Substitutions in a minibinder against a DUF2116 zinc-ribbon protein

The target is a DUF2116 family Zn-ribbon domain-containing protein from Bacteroidota.

Target sequence: MSRLCLNCNEPVLGRTDKKFCTDFCRNIFNNRKNQCENLCIKETNKILKKNHSILTGIAAGKRKKIKKTELERMGFNFCFHTGIQTKKGKTQFVCYDKGFMFSGEDTVILSEMKSQNI

Starting binder sequence: SRAMFAQMREQIAVMRELNPDDPDYQAKLDRLMARVDRYEAIYAQNPGDLEYLDRAEDAFFAAVVRYFNADQ

In silico complex, binder last:
Amino acid sequence: MSRLCLNCNEPVLGRTDKKFCTDFCRNIFNNRKNQCENLCIKETNKILKKNHSILTGIAAGKRKKIKKTELERMGFNFCFHTGIQTKKGKTQFVCYDKGFMFSGEDTVILSEMKSQNI
Amino acid sequence: SRAMFAQMREQIAVMRELNPDDPDYQAKLDRLMARVDRYEAIYAQNPGDLEYLDRAEDAFFAAVVRYFNADQ
């Protein structure tokens, strides 16, 4: 049989435009496809949440400064943030309710944010 | 999946290194590890429940916020 259900791979009988053997198979396939189309969003959110957990742990220790190399060692991904803003002429990166700012070549200054855009 | 729970445990391991001499901080991480153990046990009762996996991941990071930001 040359036509197979896109979901279960069983033969599909009937009209040539029929792609699924049942409405049940069509619903499962469409739900699975929508989940696959959102994988980059989910992976991005996970990286942001991991970054946020690191910043949260540092803040729990009451530290305002940390070396960039220490953050790198912990697996912090500097390329992922939820926003940027300019504060008194300096660039501050935002990760949910936390902020980080580069100071010199090797220091990261941490801050708390009051609200989050979007 | 089993990879998701391993990722949660790795994140806890990363966080333990941030404040190694703070016993209250370490105790909160122990509570977080106990949550991961519970999530995995519940998942084992219904393997393949992808909606549960998503909720467990969200609950994990929500617990990080609750445990560590509330101690300001």
């Amino acid at each position: 049989m040359s036509r197979l259900c896109l979901n279960c791979n069983e033969p599909v009988l009937g009209r040539t435009d029929k792609k699924f053997c049942t409405d049940f198979c069509r619903n499962i396939f469409n739900n699975r496809k929508n989940q696959c189309e959102n994988l980059c969003i989910k992976e991005t959110n996970k990286i942001l949440k991991k970054n946020h957990s690191i910043l949260t742990g540092i803040a729990a220790g009451k530290r305002k400064k940390i070396k960039k190399t220490e953050l790198e060692r912990m697996g912090f991904n500097f390329c992922f943030h939820t926003g940027i803003q300019t504060k008194k002429g300096k660039t501050q990166f935002v990760c949910y309710d936390k902020g980080f700012m580069f100071s010199g070549e090797d220091t990261v200054i941490l801050s708390e944010m009051k609200s989050q855009n979007i | 999946s089993r990879a998701m729970f391993a990722q949660m445990r790795e994140q806890i391991a990363v966080m333990r290194e941030l404040n190694p001499d703070d016993p209250d901080y370490q105790a909160k991480l122990d509570r977080l590890m106990a949550r991961v153990d519970r999530y995995e046990a519940i998942y084992a009762q219904n393997p393949g429940d992808l909606e549960y996996l998503d909720r467990a991941e969200d609950a994990f990071f929500a617990a990080v916020v609750r445990y560590f930001n509330a101690d300001q």

All the structures and binding effects described here come from computation, not experiment.

1. Would Q11E+Y25V+Q72A make the binder bind any differently from its parent, the starting design? Prediction: yes, more strongly. The binder shifts, and position 11 in helix 1 trades hydrogen bonds with target K50 and S53 for packing against target M74. Binder Q7 leaves target K46 for the backbone of R73 and M74, and binder E10 gains a salt bridge to target R73. V25 loses the tyrosine's contact with target G57 and A60, while A72 makes no lasting contact. The new anchoring of helix 1 may explain the gain, though no single substitution can be credited. This variant becomes the parent.

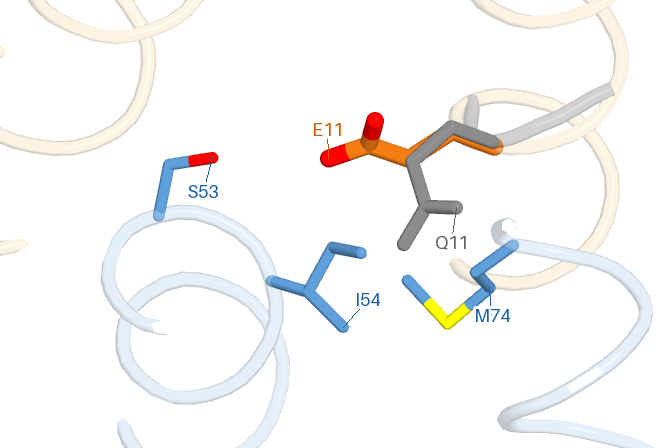
Q11E near target S53, I54 and M74, with the old binder laid onto the new pose, the old side chain gray, the new one orange and target residues blue. Each close-up shows one of several predicted models, with close polar atoms joined by dashes; the text goes by what most predictions agree on, which may be fewer bonds.

2. Does E51D+F68H disrupt association with the target? Prediction: yes, severely. In the parent's helix 3, E51 has no steady partner, while F68 lies against target T56, G57 and A60. Histidine is more polar and might suit that patch less well, but the variant cannot be placed reliably on the target, so there are no new contacts to explain the loss. The parent is kept.

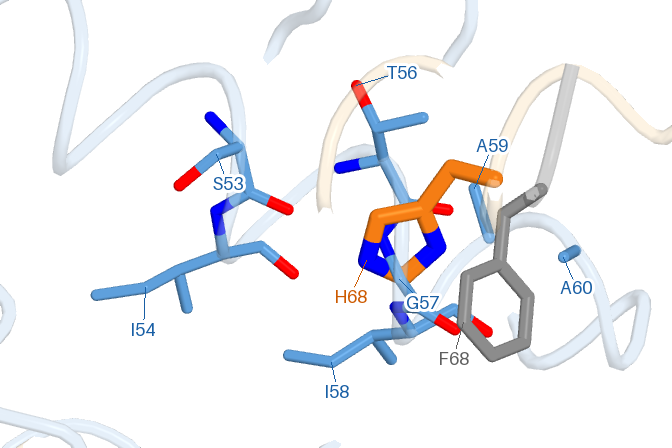
F68H, laid onto the parent's pose, near target T56, G57 and A60.

3. Does F61N+V65H reduce affinity for the target? Prediction: yes, affinity seems to fall sharply. Binder F61 rested against target K46, K49, K50 and S53, and binder V65 against target H52, S53 and T56. The variant sits differently, with N61 out of steady contact and H65 just grazing target D97. Lost helix 3 packing is a plausible cause, and either substitution could be responsible. Neither is retained.

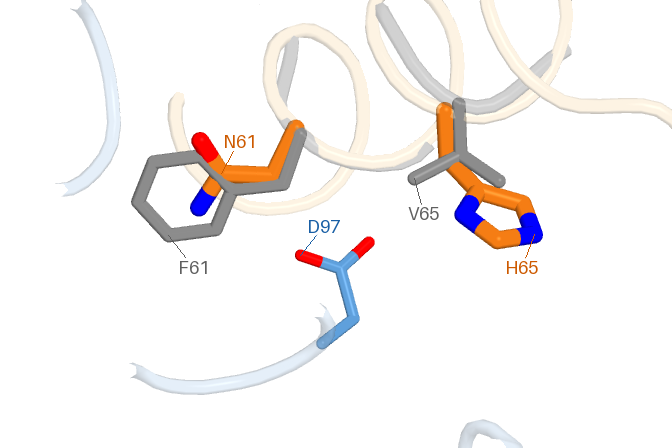
F61N+V65H with target D97, the old binder laid onto the new pose.

4. Where does E11R+F61D stand relative to the parent in binding? Prediction: ahead. Binder R11 keeps the contact with target M74, adds I54 and hydrogen-bonds to S53. Binder D61 covers less surface than phenylalanine, but still touches target K50 and adds a hydrogen bond to S53. An acid probably suits this lysine-rich stretch, while arginine offers both a long stem for packing and a polar tip. Binder Q7 loses its bonds to the target backbone. Both substitutions enter the parent, their separate contributions unknown.

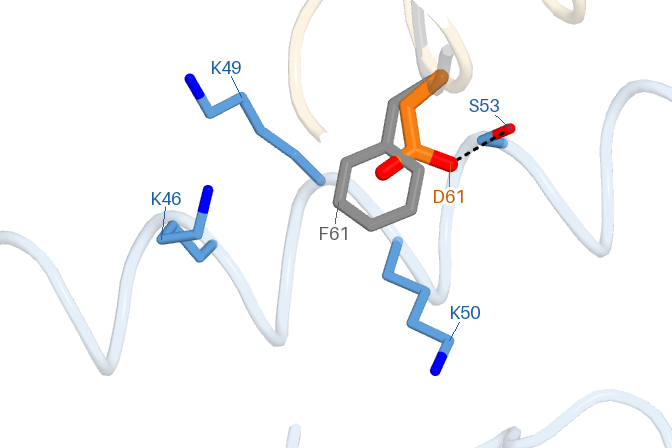
F61D beside target K46, K49, K50 and S53.

5. What happens to binding if E10P+R11M+D54E is introduced? Prediction: it decreases greatly. Binder P10 loses the salt bridge to target R73, and proline may also distort helix 1. Binder M11 still packs against target I54 and M74 but gives up the hydrogen bond to S53. The acid at binder position 54 switches from target K46 to K42. The helix 1 changes look the likelier cause, and the parent stays.

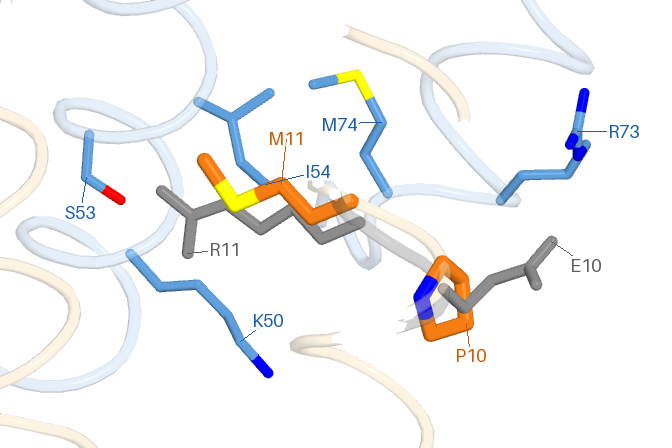
E10P+R11M with target K50, S53, I54, R73 and M74.

6. Would you expect Y39F+A72Q to destabilise the complex? Prediction: no, stability likely stays about the same. Neither position 39 in helix 2 nor the binder's last residue holds a steady target contact before or after, which fits the outcome. The parent is unchanged.

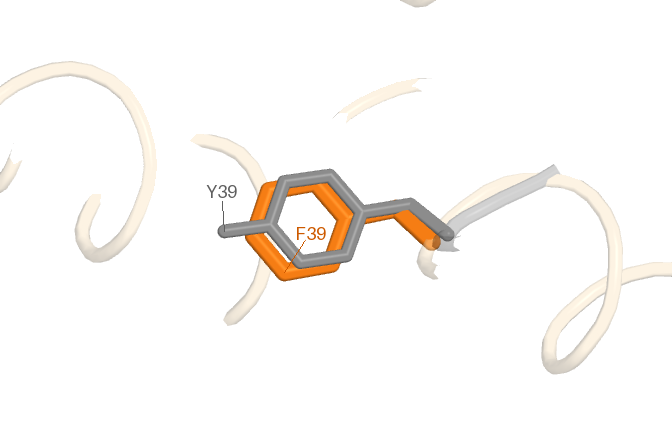
Y39F, with no target residue close enough to draw.

7. Would E10D+F68K bind any differently from the parent? Prediction: no, essentially no differently. Binder D10, though shorter, preserves the salt bridge to target R73. Binder K68 lies along target T56 and G57 and hydrogen-bonds to the backbone of A59, perhaps making up for the lost ring. Binder E17 loses its own bridge to target R73. The variant is not adopted.

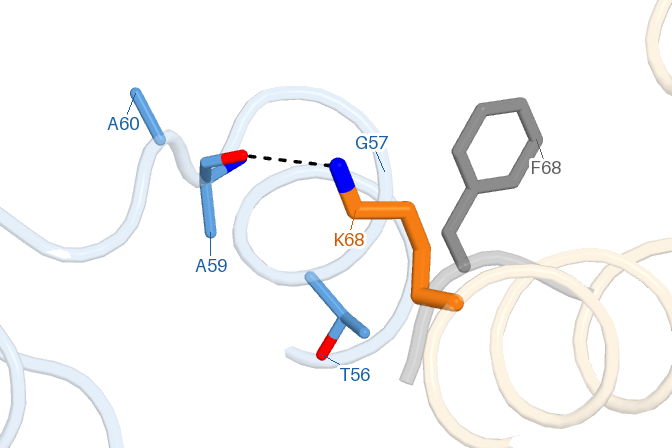
F68K beside target T56, G57, A59 and A60.

8. Does D61L+F68Q disrupt association? Prediction: yes, badly. Binder L61 packs against target K49, K50 and S53, but carries no charge and bonds to S53 only through its backbone. Binder Q68 touches target T56 and A60, where the ring covered G57 and A60. Losing the polar side chain at 61 may be costly, although phenylalanine served there in earlier parents and F68Q could share the blame. Both are dropped.

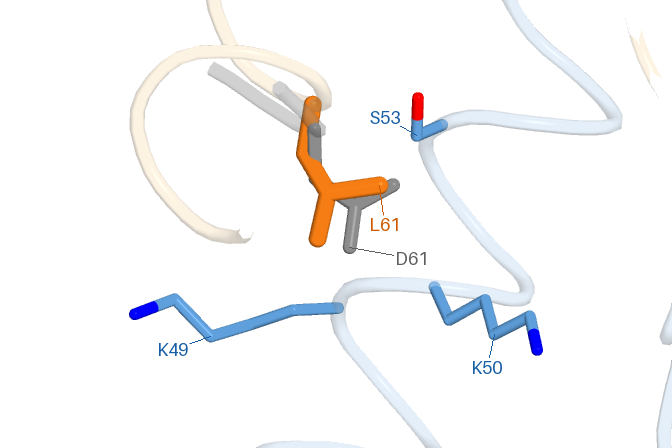
D61L beside target K49, K50 and S53.

9. Does I42G+D61N+A72Q reduce affinity? Prediction: no, affinity seems steady. Binder positions 42 and 72 have no lasting target contact, and N61 keeps the packing against target K50 and the hydrogen bond to S53. That suggests hydrogen bonding matters more than charge at 61. It also casts suspicion on V65H in variant 3, although that had a different parent. The current parent stands.

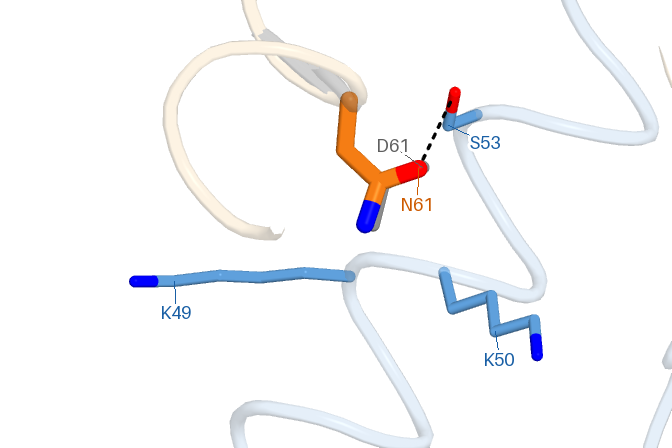
D61N near target K49, K50 and S53, the old binder laid onto the new pose.

10. Where does Q7T+V64I stand against the parent in binding? Prediction: behind. Binder Q7 brushed target K50, R73, M74 and G75, whereas the shorter T7 brushes only K50. Binder I64 packs more fully against target S53 than valine did. These small changes do not clearly explain the loss, and neither substitution is kept.

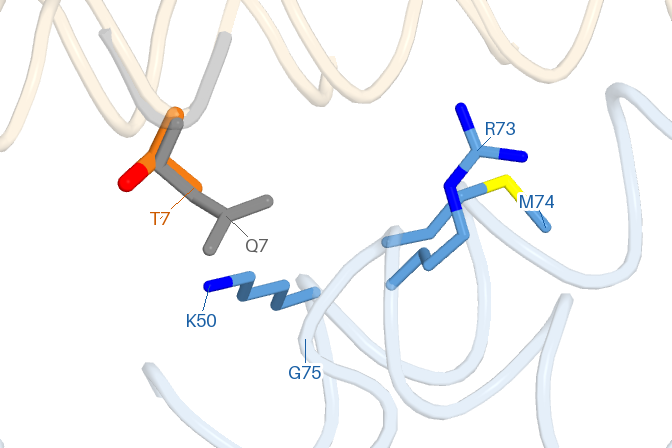
Q7T with target K50, R73, M74 and G75.

11. What happens to binding with E10L+N69L? Prediction: it decreases. Binder L10 still lies against target R73 but cannot pair with its charge, and position 69 stays at the fringe of the interface. Binder V14 also loses contact with target R73, and binder F68 with target G57. The missing salt bridge is a reasonable explanation, though it is not isolated here. The parent remains.

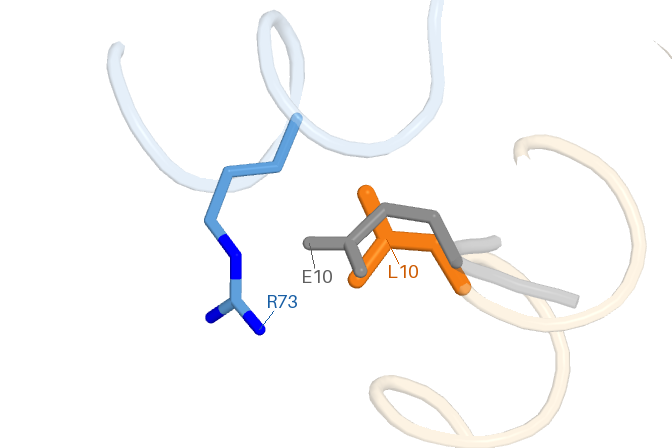
E10L beside target R73.

12. Would you expect D54E+F68S to destabilise the complex? Prediction: no, stability is likely unchanged. Binder E54 again swaps target K46 for K42, keeping a salt bridge. Binder S68 touches target T56 instead of G57 and A60. An aromatic ring at 68 therefore seems dispensable, so its loss alone is an unlikely explanation for variant 8. Nothing is carried forward.

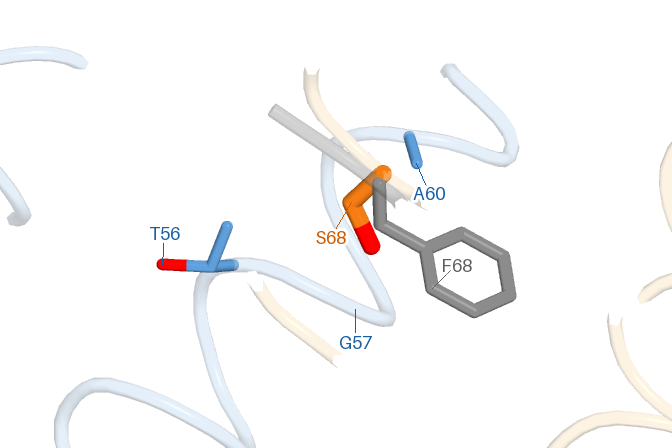
F68S near target T56, G57 and A60.

13. Would D58A+V65F bind any differently from the parent? Prediction: yes, more weakly. Binder A58 loses the salt bridge to target K46, as does the neighbouring binder E57. The bulkier F65 meets target H52 instead of S53. Poorer charge pairing, a poorer fit at 65, or both could account for the result. The parent is retained.

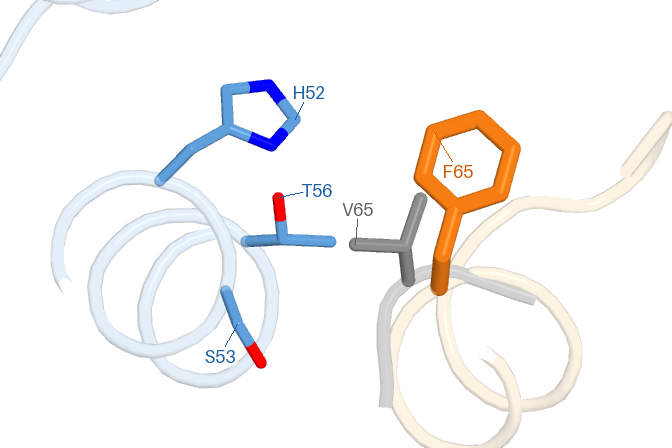
V65F beside target H52, S53 and T56.

14. Does R11Q+E57Y disrupt association? Prediction: no, association is essentially unaffected. Like arginine, binder Q11 hydrogen-bonds to target S53 and packs against I54 and M74, and it also bonds to K50. A positive charge thus appears unnecessary at 11. Binder Y57 exchanges a salt bridge with target K46 for packing along K46 and K50, while binder D61 gains a bridge to K50, possibly compensating. The parent is not replaced.

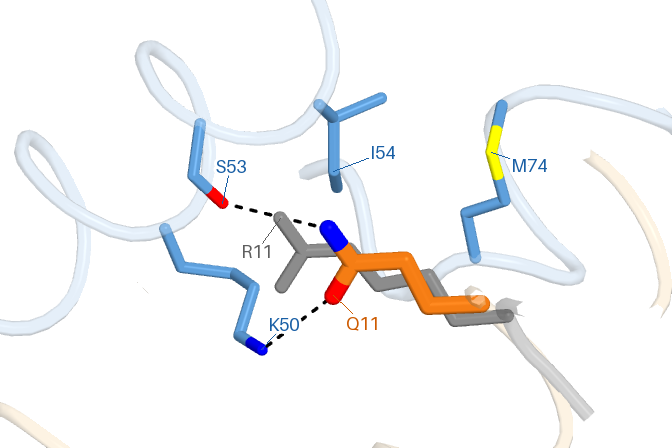
R11Q with target K50, S53, I54 and M74.

15. Does Q7W+V64N reduce affinity? Prediction: yes, affinity seems to decrease. Despite its size, binder W7 only skims target E72, R73 and G75. Binder N64 hydrogen-bonds to target S53, which valine only grazed. Those bonds may not repay the cost of removing an amide from water, but the contacts leave the cause uncertain. Both substitutions are discarded.

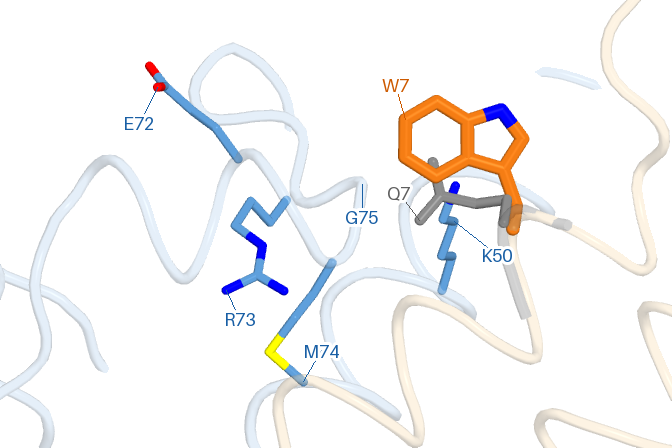
Q7W near target K50, E72, R73, M74 and G75.

16. Where does Q7N+D58E+D61E stand relative to the parent in binding? Prediction: level with it. Binder N7 replaces glancing contacts with hydrogen bonds to target K50 and the backbone of M74. Binder E61 preserves the bond to target S53, but E58 loses the salt bridge to target K46. Gains and losses may cancel, and the parent stays.

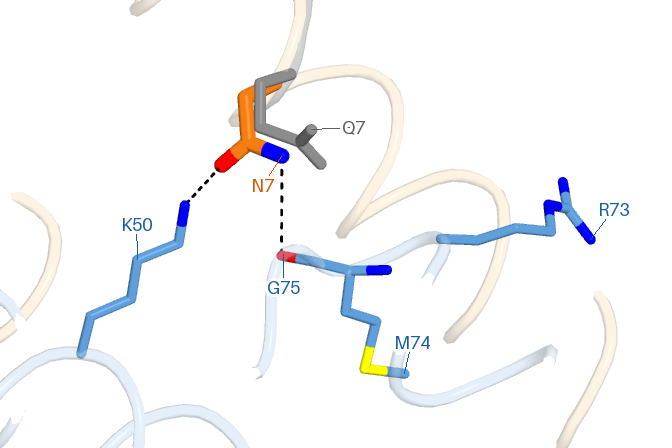
Q7N with target K50, R73, M74 and G75.

17. What happens to binding on introducing E57S+D58Y+D61H? Prediction: it drops steeply. Binder S57 and Y58 both lose salt bridges to target K46, with Y58 resting on target K49 instead. Binder H61 still hydrogen-bonds to target S53, so that bond alone seems insufficient. Removing three acids that face a cluster of lysines probably explains the loss. None of these substitutions is kept.

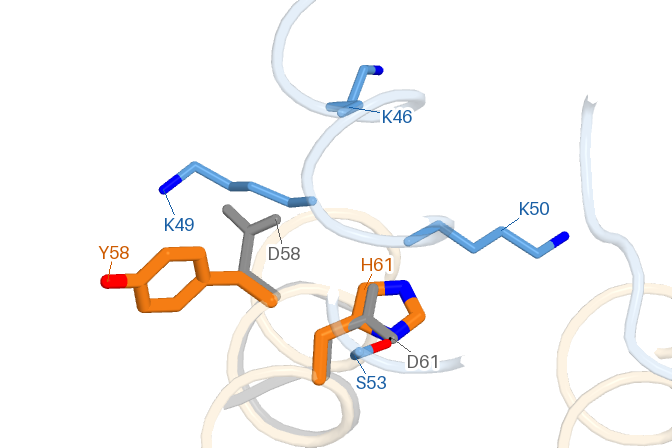
D58Y+D61H beside target K46, K49, K50 and S53.

18. Would you expect Q7N+V25Y to destabilise the complex? Prediction: no, the complex is likely stabilised. Binder N7 again bonds to target K50 and the M74 backbone. Where V25 made no steady contact, the restored Y25 hydrogen-bonds to the backbone of target G57 and lies against A60 and G61, small residues that plausibly leave room for a ring. Binder L18 and N19 gain packing against target I58 and G61, respectively. Neither substitution is tested alone, and both pass into the new parent.

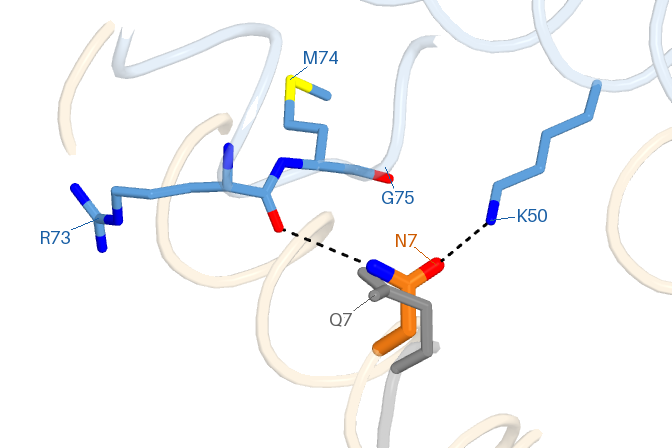
Q7N beside target K50, R73, M74 and G75.

19. Would R2N+A44E+A72Q bind any differently from this parent? Prediction: no, much the same. None of these binder positions steadily touches the target with either side chain. The parent is kept.

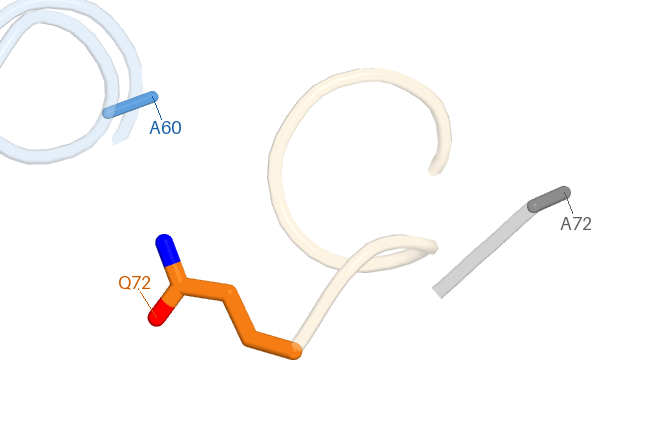
A72Q with target A60, the old binder laid onto the new pose.

The best design overall is variant 18, which differs from the start by Q7N+Q11R+F61D+Q72A. It is predicted to bind far better than the starting design, with a confidently modelled interface.

Final binder sequence: SRAMFANMRERIAVMRELNPDDPDYQAKLDRLMARVDRYEAIYAQNPGDLEYLDRAEDAFDAAVVRYFNADA

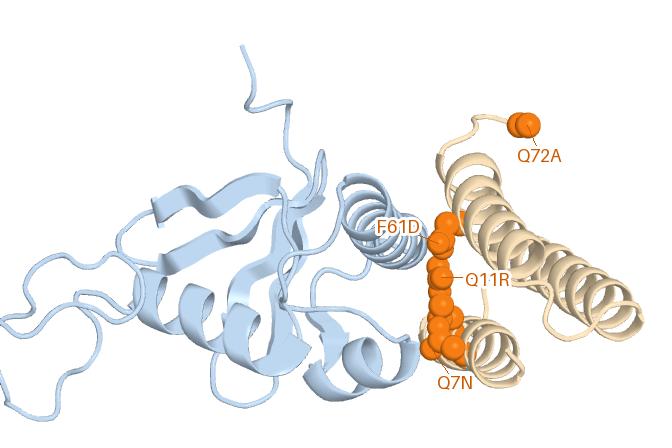
The whole final complex, with the target pale blue, the binder pale orange and the side chains that differ from the start as orange spheres.

On binder helix 1, the predictions favor asparagine at 7 to link target K50 and M74, and an acid at 10 to pair with target R73. Position 11 suits a long polar side chain, arginine or glutamine, that bonds to target S53 while packing against I54 and M74. Binder V14, M15 and L18 supply nonpolar packing but are never varied. In helix 2, tyrosine at 25 covers the small target residues G57, A60 and G61.

On helix 3, the predictions favor acids among positions 54, 57 and 58 facing the target's lysines, and aspartate, glutamate or asparagine at 61 to bond to target S53. They favor keeping valine at 64 and 65, while 68 accepts phenylalanine, lysine or serine. Because substitutions always come in groups, the warnings are inferences: avoid proline or leucine at 10, threonine or tryptophan at 7, leucine at 61, rings at 65, histidine or glutamine at 68, and removing several helix 3 acids at once.